# Recognizing a Helix-and-Loop Surface on Ribosomal Protein uL1

The target is the large ribosomal subunit protein uL1, an RNA-binding protein of the ribosome; the chain shown may be one domain of it. The binder is a 64-residue minibinder whose two helices lie against the target.

Target sequence: MKNQKQKIAKVGTQSLRDALKLVKSLKRAKFDETIEIHMNLGIDATQADQAIRGSIPLPHGLGKPKIVLVFCQGENVAKAKEAGADFAGSDELIKKIQGEGWMDFDVALATQDMMGQVSRLGKVLGPRGLMPTPKAGTVVPAGGDVAMAVREFKAGKVEYRSDKGGNVHAGLGKMSFDDDKLVANITTFVETIRAVKPTGVKGNYINSITIKGTMTPGVPVSM

Starting binder sequence: NYRRRREKMEEIMKQIEEMEKDFIEFVEELMEDPGKLSEDDYELMRDRLEWFIEFVEWMEKQLQ

Predicted complex (target, then binder):
Amino acid sequence: MKNQKQKIAKVGTQSLRDALKLVKSLKRAKFDETIEIHMNLGIDATQADQAIRGSIPLPHGLGKPKIVLVFCQGENVAKAKEAGADFAGSDELIKKIQGEGWMDFDVALATQDMMGQVSRLGKVLGPRGLMPTPKAGTVVPAGGDVAMAVREFKAGKVEYRSDKGGNVHAGLGKMSFDDDKLVANITTFVETIRAVKPTGVKGNYINSITIKGTMTPGVPVSM
Amino acid sequence: NYRRRREKMEEIMKQIEEMEKDFIEFVEELMEDPGKLSEDDYELMRDRLEWFIEFVEWMEKQLQ
Repeated sequence: MKNQKQKIAKVGTQSLRDALKLVKSLKRAKFDETIEIHMNLGIDATQADQAIRGSIPLPHGLGKPKIVLVFCQGENVAKAKEAGADFAGSDELIKKIQGEGWMDFDVALATQDMMGQVSRLGKVLGPRGLMPTPKAGTVVPAGGDVAMAVREFKAGKVEYRSDKGGNVHAGLGKMSFDDDKLVANITTFVETIRAVKPTGVKGNYINSITIKGTMTPGVPVSM
Repeated sequence: NYRRRREKMEEIMKQIEEMEKDFIEFVEELMEDPGKLSEDDYELMRDRLEWFIEFVEWMEKQLQ
């Protein structure tokens, strides 16, 4: 890690394609690492009108399907399961999460009518970033298509959220993806972040972009 | 149309009241021993309040 950081410091900021080549040359793990993006934004994320949150469908997906839970009832339980939800239900799922701290899922969706009950999970799900929210597209409105929402998240819709420091982080593919797929996914993500710039931002909006593998150091990118 | 809109409004208000009650109970539970509140406890309270506000604003848009 230390020698790789010194090597990266010598070359400085790279084009996206060169950065991907460098990241792939630094691979040390035997498993297929995730290619991650880390962006520092010139926002005041403590102000609600400057915090950003949402989701982005990636053109080439993520390479591994997410484990999707859906809080829903009635006909939507069967529809969610048929669309590929790993778990779907109402009170029984809520009690299991509350009582056992069970969280063996990657994303949670909720139909609008379930949100009053889901609110009781804020203490458990909130710190993990698993609470369904309208801005992340994880709340299905009344009369909405729960099956479509499940299919979108199973296919590789990626969530993003700014943290207190104005940083955004996301996994955008696998080390084994060819560079053209990674370029497409990363470019789509960055352009979406650029498009959602809050109106109150003074100065530079995107301060830095860094690409890394799971076990590699970050490589600065100019885009 | 008027009756359908009024019924939708009443459902939304009921959901908001349930969520409000749950948040108040959460805060009351934490405030039983306020000297032991951690920085994480304050952050959790803030996150739940922000989540609640976001949902209320989203529901208002659904009525338009």

The site combines a target helix running from about Q112 to K123 with nearby loops around M131 to T133 and V139 to P141. It offers methionines and prolines for nonpolar contact, exposed backbone for hydrogen bonds, and the positive charges of R120, K123 and K135. In the starting model, the binder's helix 1 reached this surface through Q15, M19, D22 and F26, and its helix 2 through L44, R48, W51, E54, F55, W58 and M59.

Structures and binding effects alike come from computation; nothing here was measured in a laboratory. Each design below altered the working design, meaning the best-ranked one so far.

## 1. Changes at L44 and F55

The first design carried L44D/F55W, both on helix 2. It ranked lower than the starting design, which remained the working design. L44 had packed against the target's K123 and P127, and F55 against M115. With both changes in place, the model no longer gave a trustworthy placement of the binder, so no new contacts can be read. One possibility is that the larger indole fitted poorly where a phenyl ring had sat, but the two changes were not separated.

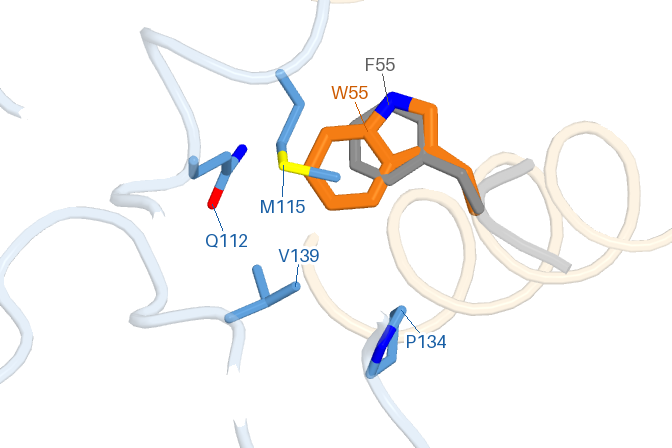
Close-up of F55W, with the old side chain in gray, the new one in orange and the target's Q112, M115, P134 and V139 in blue. The close-ups each come from a single predicted structure, whose polar contacts are dashed; a bond that most other predictions lack is treated as absent in the text.

## 2. Changes at D22, L44 and F52

This design combined D22N/L44Q/F52I. It ranked far higher, and all three changes were carried forward. On helix 1, D22 had hydrogen-bonded to the target's S119 and packed on R120. N22 kept both contacts and added a hydrogen bond to the backbone of G116. An uncharged amide may suit this polar patch better than a carboxylate. Q44 made only slight contact with K123 and P127, and residue 52 had no steady target contact before or after, so the contacts point to N22 without proving its share.

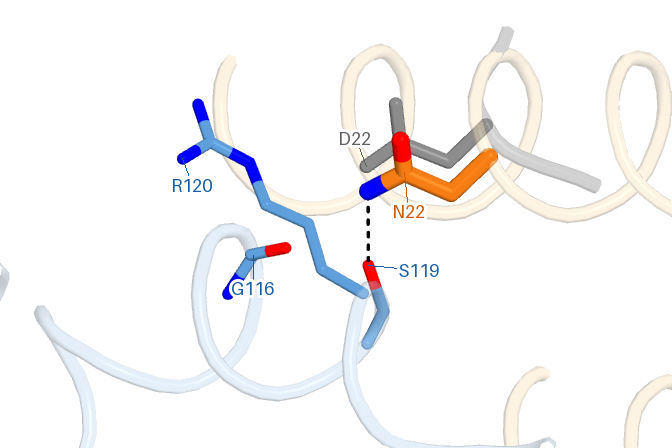
Close-up of D22N with the target's G116, S119 and R120.

## 3. Changes at E39 and E54

Here the changes were E39W/E54Y, both on helix 2. Predicted binding was greatly reduced, and the working design stood. E39 had touched nothing on the target, whereas E54 had packed on P134 and K135 and hydrogen-bonded to the backbone of K135. The variant's pose was too uncertain to interpret. Tyrosine lacks the negative charge that glutamate brings close to a lysine, which may have contributed, though E39W could also have mattered.

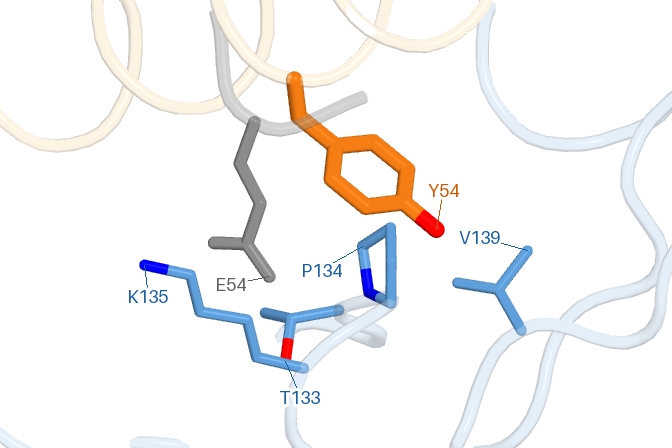
Close-up of E54Y, the variant laid onto the earlier design's pose, with the target's T133, P134, K135 and V139.

## 4. Changes at M19 and E54

M19F/E54D changed one residue on each helix. The design is expected to be a much weaker binder, and neither change was kept. F19 still packed on the target's M115 and S119 and even reached G116. D54 kept its packing on K135 but lost both P134 and the backbone hydrogen bond. Aspartate has the same charge as glutamate on a shorter side chain, so reach may be the issue at position 54. Nearby, Q15 also exchanged some of its hydrogen bonds, and the loss cannot be assigned to one change.

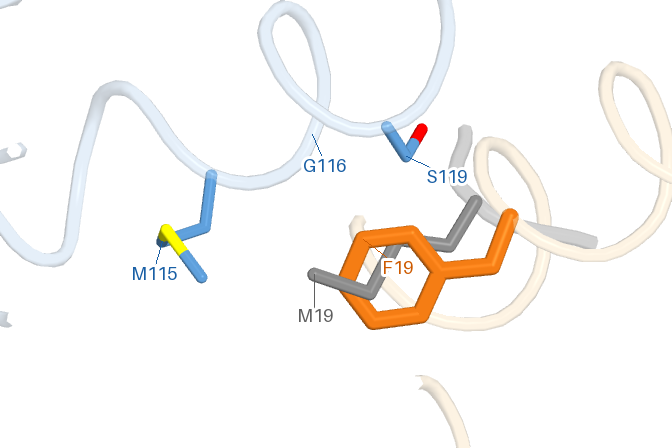
Close-up of M19F with the target's M115, G116 and S119.

## 5. Changes at E20, R48 and V56

The next design carried E20L/R48H/V56A. It ranked higher and became the working design with all three changes. Neither residue 20 nor residue 56 had steady target contact in either version. R48, on helix 2, had hydrogen-bonded to the backbone of the target's S119 and packed on G122; H48 only grazed those residues. The direct contacts therefore do not explain the gain. Losing a positive charge on a surface that already holds R120 and K123 may have helped.

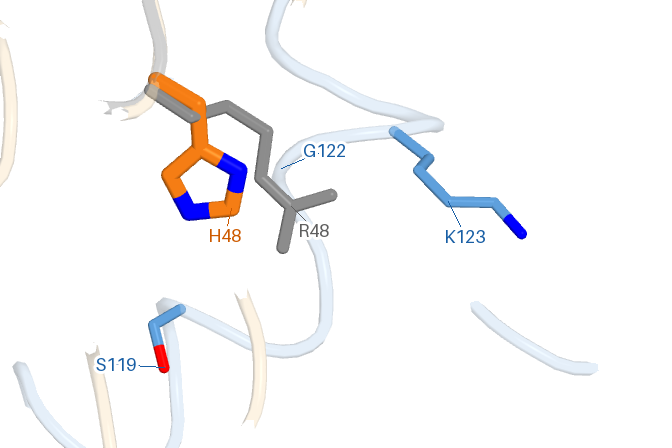
Close-up of R48H with the target's S119, G122 and K123.

## 6. Changes at Q15 and F26

Both changes in Q15F/F26M fell on helix 1. Predicted binding was improved, and both were carried forward. Q15 had made hydrogen bonds to the backbone of Q112, M115 and G116 on the target. F15 gave these up and packed on Q112, D113 and G116 instead, while M26 still packed on K123, as F26 had. Contacts from M19, L30 and H48 also grew. Broad nonpolar contact may be worth more here than the hydrogen bonds it replaced, although the pair was tested only together.

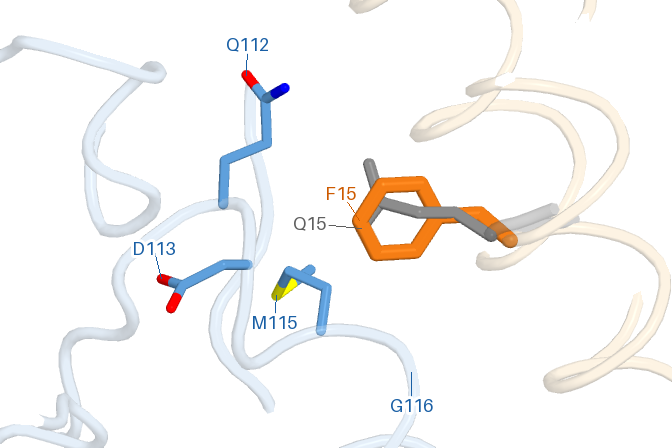
Close-up of Q15F, the old binder laid onto the new pose, with the target's Q112, D113, M115 and G116.

## 7. Changes at E29 and E54

E29A/E54Y removed one acid from each helix. The design ranked far lower and was set aside. E29 had formed a salt bridge with the target's K123, and E54 had held P134 and K135. No dependable pose emerged for the variant. Both changes took negative charge away from the neighborhood of a target lysine, a plausible reason for the drop, but their separate shares are unknown.

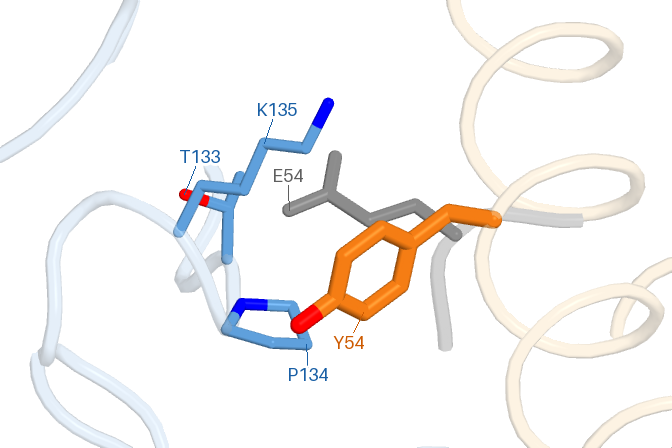
Close-up of E54Y, the variant laid onto the earlier design's pose, with the target's T133, P134 and K135.

## 8. Changes at E11, F15 and H48

This design joined E11Q/F15Y/H48D. It is expected to be a much weaker binder, so the working design was unchanged. Y15 kept its packing on the target's D113 but lost Q112 and G116. D48 lost S119, and M26 and L30 both came away from K123. New polar contacts appeared, including a salt bridge between the binder's E25 and the target's R120, yet they did not make up the difference. The added hydroxyl may suit the surface under residue 15 less well than a plain phenyl ring.

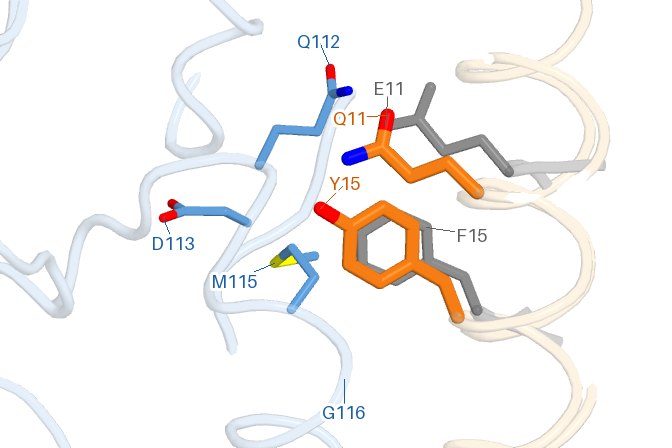
Close-up of F15Y and E11Q with the target's Q112, D113, M115 and G116.

## 9. Changes at M26, H48 and E54

With M26D/H48L/E54T, predicted binding was sharply reduced, and nothing was carried forward. Before the changes, M26 had packed on the target's K123, H48 on S119, and E54 on P134 and K135. The binder could not be placed reliably afterward. Threonine is shorter than glutamate and uncharged, so it probably could not replace E54 beside K135. The effects of the other two changes remain unresolved.

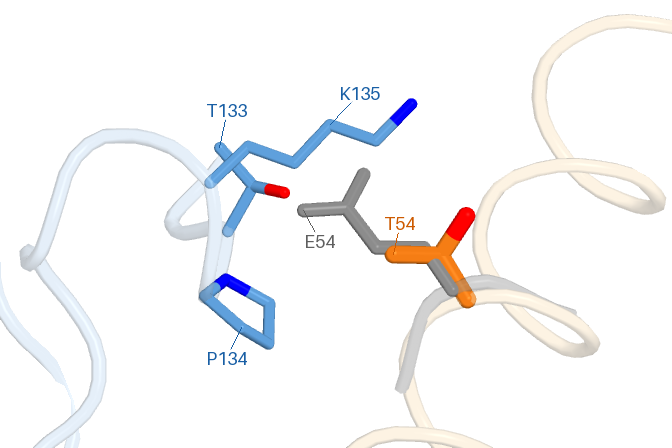
Close-up of E54T with the target's T133, P134 and K135.

## 10. Changes at E29 and W51

E29Q/W51Y altered one residue on each helix. The result ranked far lower, leaving the working design in place. W51 had been a central contact, packing on the target's M115, S119, M131 and T133 and hydrogen-bonding to the backbone of P132. E29 had paired with K123. The new pose was not reliable enough to show what replaced these contacts. Tyrosine's smaller ring system probably covers less of this surface, but the loss of charge at residue 29 may also have counted.

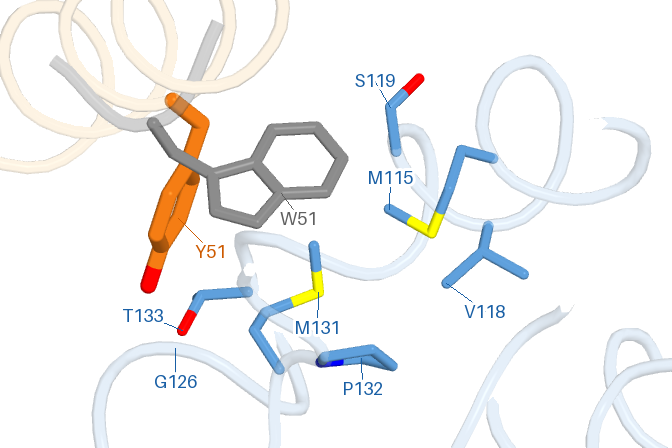
Close-up of W51Y with the target's M115, V118, S119, G126, M131, P132 and T133.

## 11. Changes at R46 and M59

R46M/M59Q lay entirely on helix 2. The design ranked lower, though not drastically so, and was not adopted. Residue 46 had no steady target contact in either version, and residue 59 touched the target's Q112 only lightly before and after. The contacts do not explain this result.

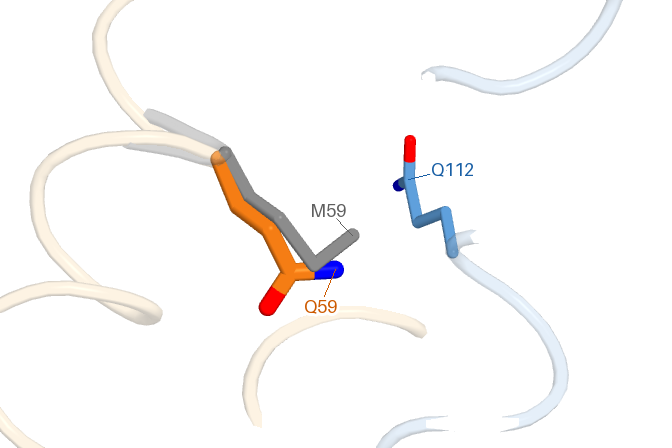
Close-up of M59Q with the target's Q112.

## 12. Changes at E11, N22 and Q62

The combination E11S/N22E/Q62L is expected to bind far more weakly, and the working design was retained. E22 still packed on the target's R120 but lost N22's hydrogen bonds to S119 and the backbone of G116. L62 lost a hydrogen bond to Q112, and S11 lost E11's light contact with the same residue. As with the original aspartate, a carboxylate at position 22 seems to serve this patch less well than an amide, although three changes were mixed here.

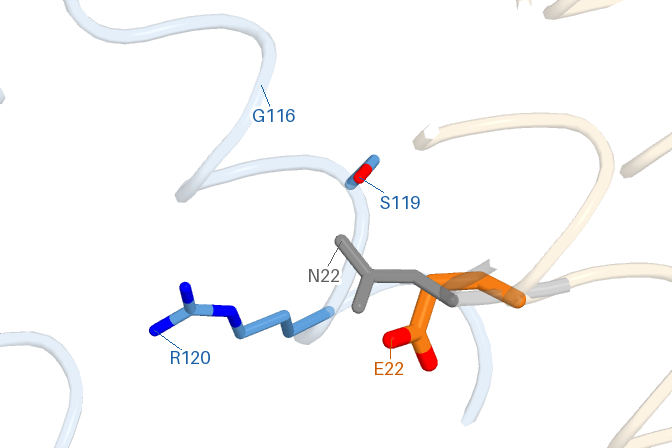
Close-up of N22E with the target's G116, S119 and R120.

## 13. Changes at F15, M19 and E54

F15K/M19F/E54T touched three contact positions at once. Predicted binding fell steeply, and all three changes were dropped. F15 had packed on the target's Q112, D113 and G116, M19 on M115, G116 and S119, and E54 on P134 and K135. The resulting pose was unreliable. Lysine offers no aromatic face, which may be costly at position 15, but this design cannot rank the three effects.

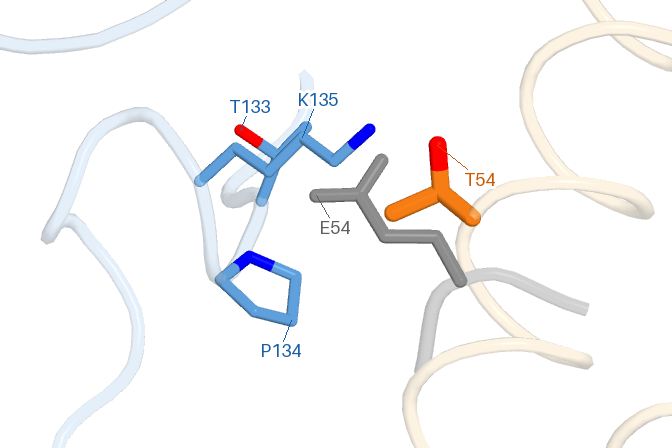
Close-up of E54T, the variant laid onto the earlier design's pose, with the target's T133, P134 and K135.

## 14. Changes at H48 and F55

H48Q/F55T changed two neighbors on the contact face of helix 2. The design ranked far lower and was not kept. Q48 formed a hydrogen bond to the backbone of the target's S119, where H48 had packed. T55, however, only brushed M115 and P134, whereas F55 had packed on Q112 and M115. M19 also lost its packing on M115 and G116. Threonine is probably too small to fill the space of the phenyl ring, though H48Q may have added to the loss.

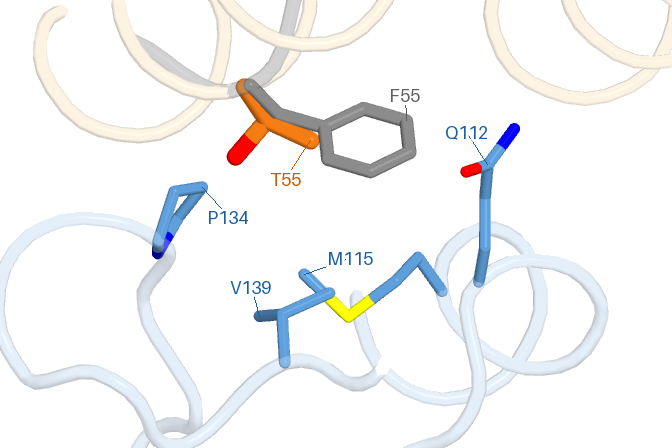
Close-up of F55T with the target's Q112, M115, P134 and V139.

## 15. Changes at D33 and D41

D33E/D41H placed one change in the loop between the helices and one on helix 2. Predicted binding was improved, and both changes were carried forward. D33 had made no steady target contact; E33 formed a salt bridge with the target's K123, already partnered by E29. Glutamate's longer side chain may simply reach where aspartate could not. H41 touched nothing on the target, so its share is unknown.

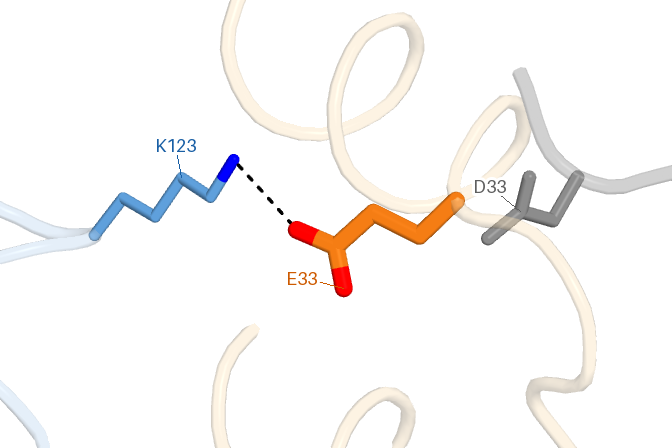
Close-up of D33E, the old binder laid onto the new pose, with the target's K123.

## The final design

This last working design was the best overall, ranking far above the start. It carries Q15F/E20L/D22N/F26M/D33E/D41H/L44Q/R48H/F52I/V56A, and its modelled interface is confident.

Final binder sequence: NYRRRREKMEEIMKFIEEMLKNFIEMVEELMEEPGKLSEDHYEQMRDHLEWIIEFAEWMEKQLQ

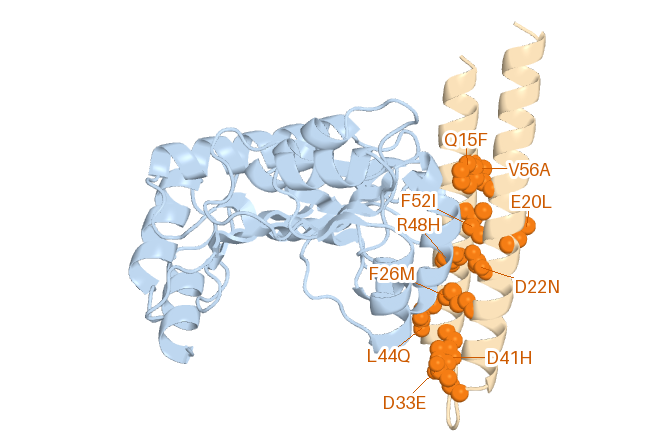
The whole final complex, with the target in pale blue, the binder in pale orange and the side chains that differ from the start as orange spheres.

## What this target wants from a binder

The predictions favor a nonpolar, largely aromatic core facing the target's helix and loops. W51 is its center, and F55 and W58 extend it across M115, P134 and V139; W58 was never varied. Tryptophan and threonine at 55, and tyrosine at 51, all appeared in lower-ranked designs. On helix 1, phenylalanine is favored at 15 over glutamine, tyrosine or lysine, and methionine at 19 over phenylalanine.

Around this core, the target's lysines call for acids of sufficient length. E54 serves K135, and every design that replaced it with tyrosine, threonine or the shorter aspartate ranked far lower. E29 and E33 serve K123. Position 22 favors asparagine over either acid, despite the nearby R120. Histidine at 48 ranked above arginine, aspartate, leucine and glutamine, for reasons the contacts leave unclear.

What to avoid, then, is shrinking the aromatic core, removing acids beside K123 and K135, or assuming that any negative charge near a basic residue will help. Nearly all of these preferences come from changes made together, so they are best treated as leads for single-change tests.